Client: The target is a tyrosine specific protein phosphatases domain-containing protein from Poaceae.

Target sequence: MGISKVTGIAATALLVSSLALRQAGVRAAATAPILATSCVAYVVTVASHTAVNVPWILGKTPSGRFPLWSSVLFGPFLMLARTYAKVKRFLRKENVYDEIAQGLYLGGWPFMAKHLPPGDPSVVDCTCELPRSSFVKVDEYVCLATWDTRAPLPSQIEFAARWACEKRAQGKPVYVHCAFGKVMEEVPVSCAQF

Starting antibody Fv, numbered sequentially along each chain: VH: QVQLVQSGAEVKKPGASVKVSCKASGYDFLLGNIQWVRQAPGQGLEWMGEINPYADEPEYTENFKDRVTMTRDTSTSTVYMELSSLRSEDTAVYYCARLLFDPEKGKLYSVWGQGTLVTVSS VL: DIQMTQSPSSLSASVGDRVTITCGASENIRNRLNWYQQKPGKAPKLLIYGASNLADGVPSRFSGSGSGTDFTLTISSLQPEDFATYYCQNMYDSPKTFGQGTKVEIK

A model of the two together, with the target as the first chain:
Amino acid sequence: MGISKVTGIAATALLVSSLALRQAGVRAAATAPILATSCVAYVVTVASHTAVNVPWILGKTPSGRFPLWSSVLFGPFLMLARTYAKVKRFLRKENVYDEIAQGLYLGGWPFMAKHLPPGDPSVVDCTCELPRSSFVKVDEYVCLATWDTRAPLPSQIEFAARWACEKRAQGKPVYVHCAFGKVMEEVPVSCAQF
Amino acid sequence: QVQLVQSGAEVKKPGASVKVSCKASGYDFLLGNIQWVRQAPGQGLEWMGEINPYADEPEYTENFKDRVTMTRDTSTSTVYMELSSLRSEDTAVYYCARLLFDPEKGKLYSVWGQGTLVTVSS
Amino acid sequence: DIQMTQSPSSLSASVGDRVTITCGASENIRNRLNWYQQKPGKAPKLLIYGASNLADGVPSRFSGSGSGTDFTLTISSLQPEDFATYYCQNMYDSPKTFGQGTKVEIK
């Protein structure tokens, strides 16, 4: 079940709720935020669809930050994505990361310092919806903005691989992550195919 | 051939600004940080800062952060260092540099620009 | 800021001598330390990265050791072309400060 279907269902539920509240007599000013959120959710639905695949629409910068316009426009979606990742981490009793080769780790979004592998790793972030955490330095970070369950573009993979090789030569571990790590409904996690 | 080629020497008066360019060629420009290091006559090396050309985010030494700006232009594969409010003690050779990985040897090496002498005199 | 302190500030040695230069960091920088050689009028050249790894094109008489706060560059048999100034650099965290330098002169 892809992110496009989930957001489409949510957008439709929000639209129906907004209309129902209007028919029940709730003021337009009170229902307008619900309708606006529905419209933004539909934008995310279209942008995340396999035929469209536009992860850059969320505006995540190469440094892993969301500019003000994106934080305002996509705020509800971005906040829900962060919340969902944290809740899923808490509910699943799995390691945040696993070492798949000497010095190379795969895992989920590190939102606490303890989530990082040891050795001050260099980080490859394969998400478009989650921010770079404050304890990850920008000079040790590369963002391959990618919808969940999708592979980065071949050119992004090539760039990240060369970057990672330079970091490994310097003796730094490399941590590649997506939102949830390797546990993704038996669908290969795109960052794991790095 | 990997190169960093810097702009030419400059003579400035106190209070002016200088902008030194560093053009990269022979490698993927975005693939790593470029640092700026200066050396006053007869003195040691002083790290000024670095820029991540991929993220377009510089980091500066505290002493320079109010006077220095590092930028990059991806279309020309060039980084810039601009130092404002020049003083006579800013007279130095300014270098850009980065580390590169040689995959055949499995080792790192450094590439440095040729240096740009900036002279600040009244 | 991490301060890097080199010792000695200068030394004189004969061809064939074993030369040792030390570099101390004010904080634990793990093995994130580079050594550079600079000859007069030229840009620096990387000798050692990651405290102990020999850079591409550097003769095997150069070696580095140490971790944490104390680091050493060793030239096992000094050659005439080795007179230069040597610098260590913190590579662990910004600011990536240099040591003050050690000038090696050949008698």

Consultant: Every structure and binding effect we discuss is computed rather than measured.

Client: Would heavy Asn33Tyr with Glu59Pro help or hurt the predicted interaction?

Consultant: Hurt, badly. Tyr33 gains a hydrogen bond to the backbone of target Asp139, and Pro59 removes a negative charge near that aspartate. However, heavy Asn52 loses its bond to target Val138, and heavy Ala55 leaves target Pro62 and Ser63. The pair may unsettle CDR-H2.

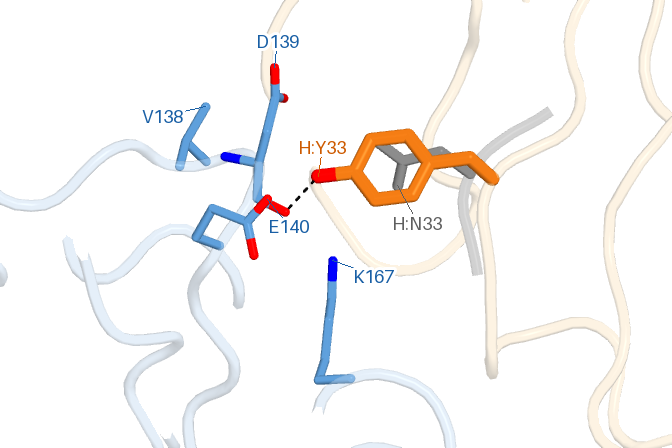
Heavy Asn33Tyr near target Val138, Asp139 and Glu140, with the old side chain gray, the new one orange and target residues blue. Dashes in these pictures mark polar contacts in a single prediction; the description keeps to bonds found in a majority of the models.

Client: How do heavy Glu57Ala and light Arg30Lys look for binding?

Consultant: Promising: predicted binding improves, and this becomes the template. Ala57 still touches target Val138 but gives up a hydrogen bond to Ser63 and a salt bridge to Arg65. Lys30 loses the bridge to target Asp120. Meanwhile, heavy Asn33 and Asn52 engage target Asp139, so a closer fit there may outweigh the losses.

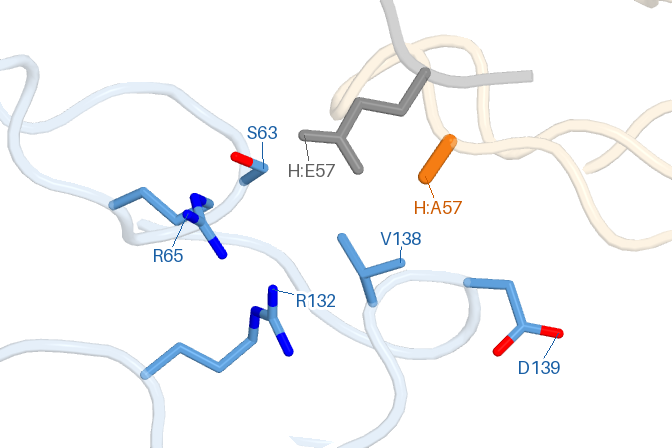
Heavy Glu57Ala beside target Ser63, Arg65 and Val138.

Client: What's the predicted effect of heavy Asp28Ser with Gly32Asp?

Consultant: Negative. Ser28 loses contact with target Phe159. Asp32 puts a negative charge beside target Glu166, whose salt bridge with heavy Arg98 disappears. Repulsion is plausible, though either replacement could contribute.

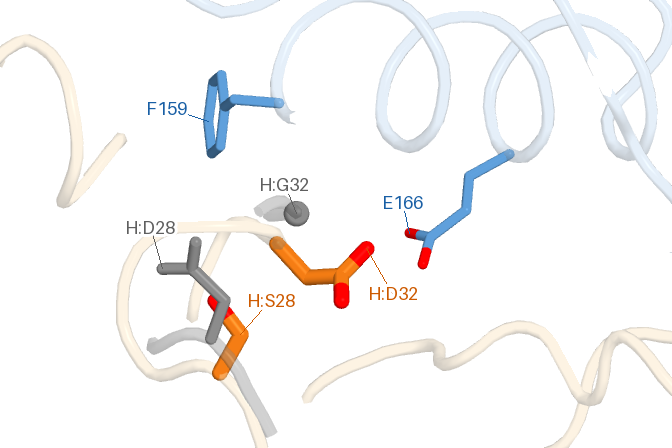
Heavy Gly32Asp and Asp28Ser with target Phe159 and Glu166.

Client: Do heavy Asn52Leu, Ala55Val and Arg98Met together reduce binding?

Consultant: Yes, the predicted drop is large. Val55 touches more of the target, but Leu52 cannot make asparagine's hydrogen bonds to the backbone of target Val138 and Tyr141. Uncharged Met98 forfeits the bridge to target Glu166. Extra nonpolar contact seems a poor trade for those polar links.

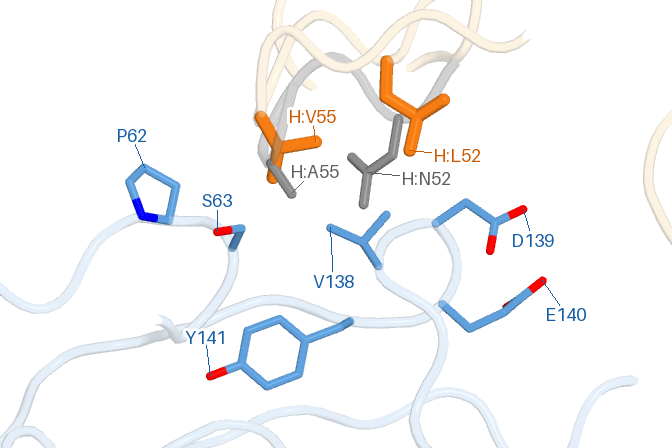
Heavy Ala55Val and Asn52Leu near target Pro62, Ser63, Val138 and Tyr141.

Client: Would heavy Leu30Gly with Phe101Leu help or hurt?

Consultant: Neither, really, in the predictions. Gly30 only grazes target Phe159, which the leucine rested against. Leu101 keeps target Cys165 and Glu166 but no longer reaches Ala169. Neither large side chain appears essential, and the template stays.

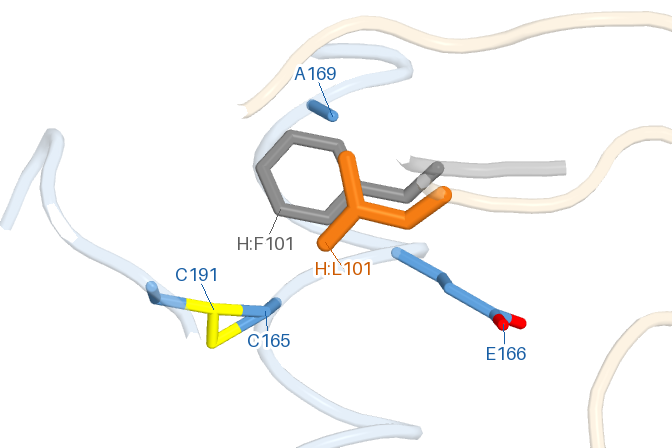
Heavy Phe101Leu beside target Cys165, Glu166 and Ala169.

Client: How does heavy Leu100Pro, in CDR-H3, look?

Consultant: Promising: modelled binding improves, and the proline joins the template. Both residues merely brush target Glu166, but neighboring heavy Leu99 trades its packing against target Gln170 for a backbone hydrogen bond to it. Proline restricts the backbone and may hold the loop in a suitable shape.

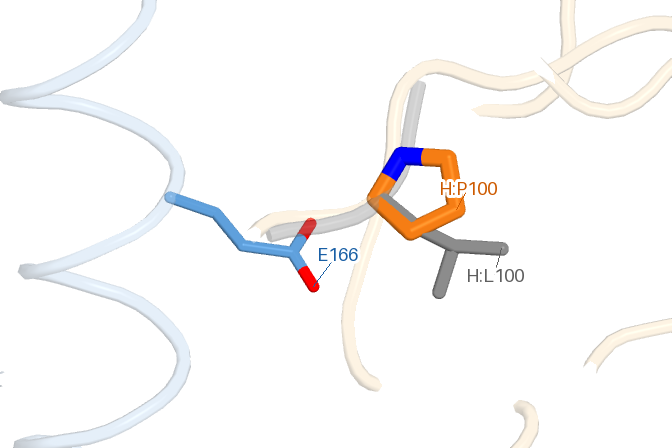
Heavy Leu100Pro near target Glu166.

Client: What's the predicted effect of heavy Asn52Tyr and Phe101Arg with light Arg32Tyr?

Consultant: Positive, and all three enter the template. Tyr52 keeps the bond to target Tyr141's backbone, lies against Val138 and Asp139, and reaches Trp163 with another hydrogen bond. Arg101 covers much the same helical patch as phenylalanine. Light Tyr32 still touches target Lys172, without arginine's like charge, and light Lys30 now pairs with target Asp120. This trial alone cannot divide the credit.

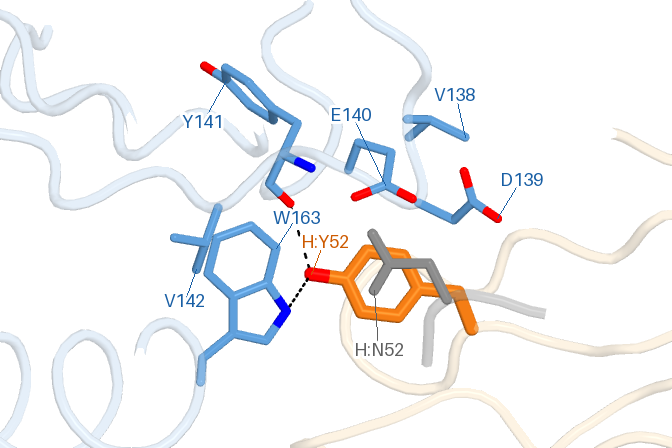
Heavy Asn52Tyr among target Val138, Asp139, Tyr141 and Trp163.

Client: Does the reversal heavy Tyr52Asn reduce binding?

Consultant: Yes, predicted binding falls. Asparagine bonds to the backbone of target Val138 and Tyr141, but loses the packing against Val138 and the link to Trp163. This isolates a benefit from tyrosine, probably because it spans the target's strand and helix.

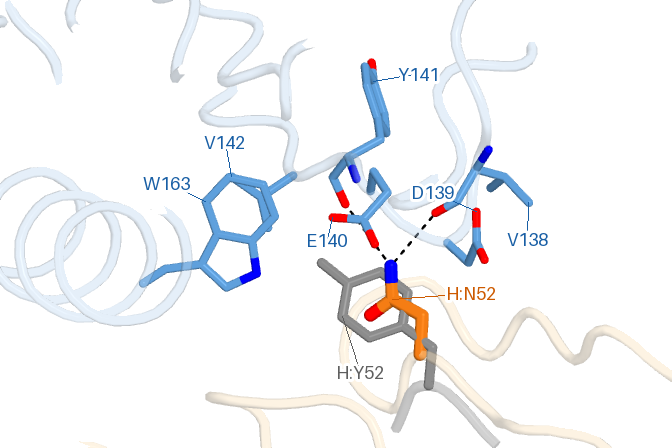
Heavy Tyr52Asn with target Val138, Tyr141 and Trp163.

Client: Would heavy Tyr52Asn with light Lys30Arg and Asp93Ser help or hurt?

Consultant: Hurt, and the predicted loss is large. Besides tyrosine's contacts, two salt bridges go: light 30 to target Asp120 and light 93 to target Lys137. The result is worse than with Tyr52Asn alone, suggesting that at least one light chain replacement adds a cost.

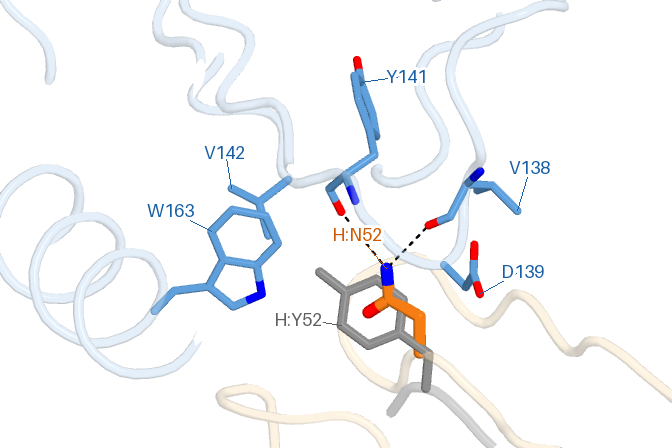
Heavy Tyr52Asn beside target Val138, Asp139, Tyr141 and Trp163.

Client: How does light Tyr32Arg look by itself?

Consultant: Unremarkable, with predicted binding about unchanged. Both side chains lie against target Lys172, and arginine's like charge seems tolerated. Light Tyr32 stays in the template, but probably contributed little to the earlier gain.

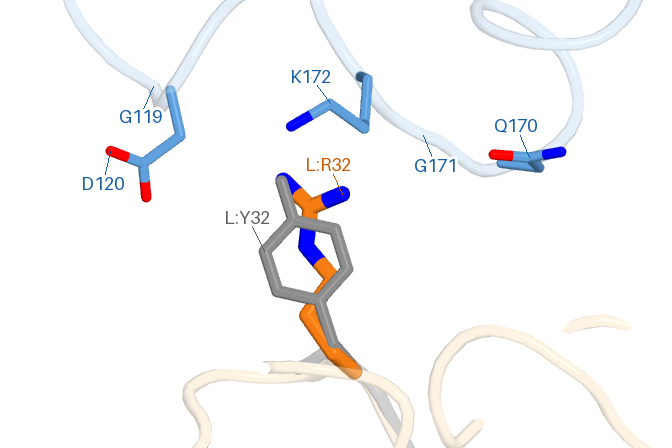
Light Tyr32Arg beside target Gly171 and Lys172.

Client: What's the predicted effect of heavy Leu31Ile, Arg98Asn and Leu99Ala?

Consultant: Strongly negative. No reliable bound arrangement emerges, so the new contacts are unknown. In the template, Leu31 nestles against target Phe159, Arg162 and Trp163, Arg98 pairs with Glu166, and Leu99 only skims that glutamate. Losing the charge or reshaping the leucines could be responsible.

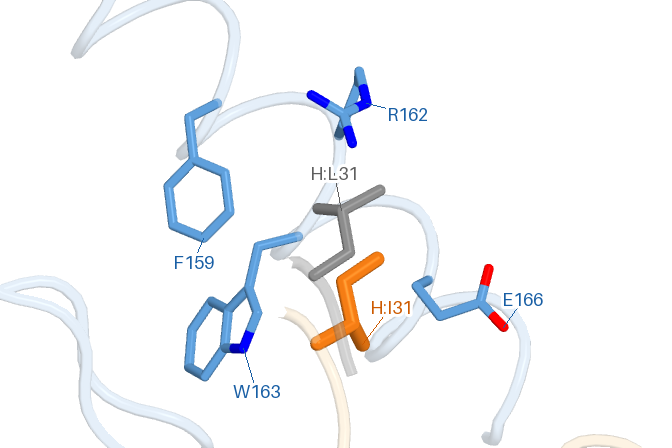
Heavy Leu31Ile near target Phe159, Arg162, Trp163 and Glu166.

Client: Does heavy Gly32Arg reduce binding?

Consultant: Yes, sharply, in the predictions. Where glycine hardly met target Glu166, arginine forms a salt bridge, and heavy Asp28 gains one to target Arg162. Yet heavy Arg98 loses its own bridge to Glu166, and heavy Leu108 leaves target Gln170. Since aspartate here also accompanied a loss, I suspect crowding matters more than charge.

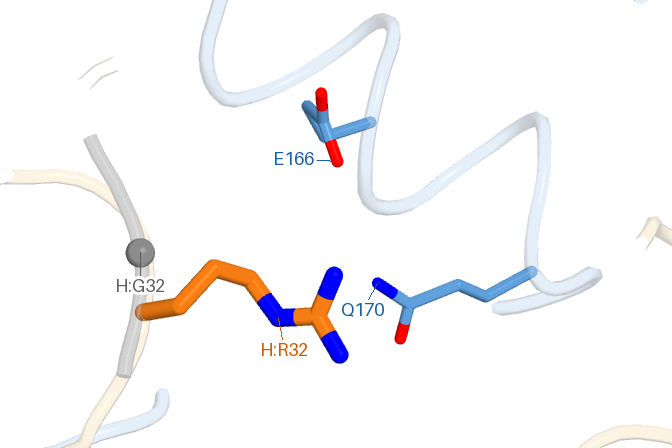
Heavy Gly32Arg with target Glu166 and Gln170.

Client: Would heavy Leu30Phe, Asn33Gln and Tyr52Leu help or hurt?

Consultant: Hurt greatly, by prediction, and the model cannot place this variant with confidence. Leucine cannot supply Tyr52's hydrogen bonds. The longer Gln33 might disturb the bond to target Asp139, and Phe30 might crowd target Phe159, but their shares are unknown.

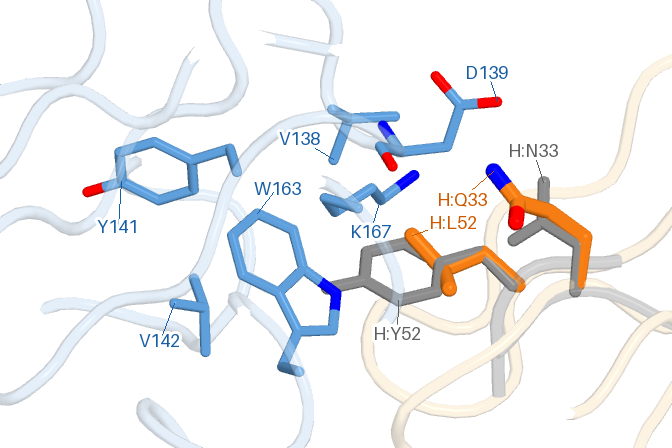
Heavy Tyr52Leu and Asn33Gln, laid onto the template's pose, near target Asp139, Tyr141 and Trp163.

Client: How do heavy Gly32Leu and Tyr54Ser with light Lys96Gly look?

Consultant: Very poor: predicted binding deteriorates, with no dependable pose. The template's Tyr54 contacts target Pro62, Val142 and Phe159 and bonds to the backbone of Cys143, a span too great for serine. Leu32 adds bulk near target Glu166, while light Lys96 had only marginal contact with target Asp139. I suspect the heavy replacements, though neither is isolated.

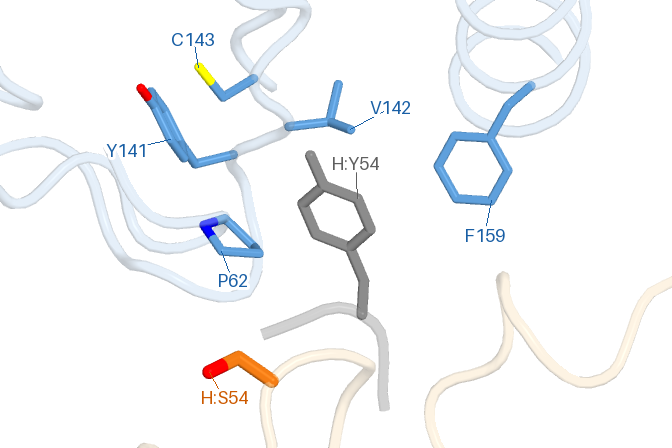
Heavy Tyr54Ser, laid onto the template's pose, near target Pro62, Val142, Cys143 and Phe159.

Client: Which design comes out best overall?

Consultant: The template carrying heavy Asn52Tyr, Glu57Ala, Leu100Pro and Phe101Arg with light Arg30Lys and Arg32Tyr. Its predicted binding is far better than the starting design's, and its interface is confidently modelled.

Final sequence: VH: QVQLVQSGAEVKKPGASVKVSCKASGYDFLLGNIQWVRQAPGQGLEWMGEIYPYADAPEYTENFKDRVTMTRDTSTSTVYMELSSLRSEDTAVYYCARLPRDPEKGKLYSVWGQGTLVTVSS VL: DIQMTQSPSSLSASVGDRVTITCGASENIKNYLNWYQQKPGKAPKLLIYGASNLADGVPSRFSGSGSGTDFTLTISSLQPEDFATYYCQNMYDSPKTFGQGTKVEIK

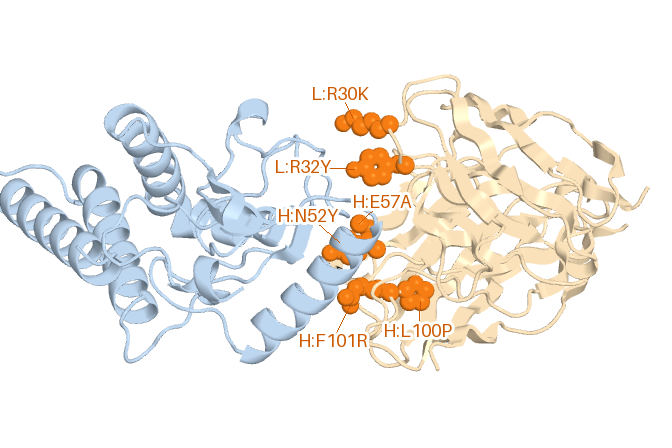
The whole final complex, with the target pale blue, the binder pale orange and side chains that differ from the start as orange spheres.

Client: What does this target want from a binder?

Consultant: The predictions favor tyrosine at heavy 52, linking target Tyr141 and Trp163, and proline at heavy 100. Each is supported by a single replacement. With less certainty, they favor keeping heavy Tyr54 and Leu31 around target Phe159, heavy Asn33 bonded to target Asp139, and a small residue at heavy 57. Opposite charges should meet the target: heavy Arg98 at Glu166, light Asp93 at Lys137 and perhaps light Lys30 at Asp120.

Heavy 30, heavy 101 and light 32 appear more forgiving. The predictions argue against filling the space at heavy Gly32, removing the hydrogen bonding side chain at heavy 52, or adding contacts at the expense of the bridge between heavy Arg98 and target Glu166.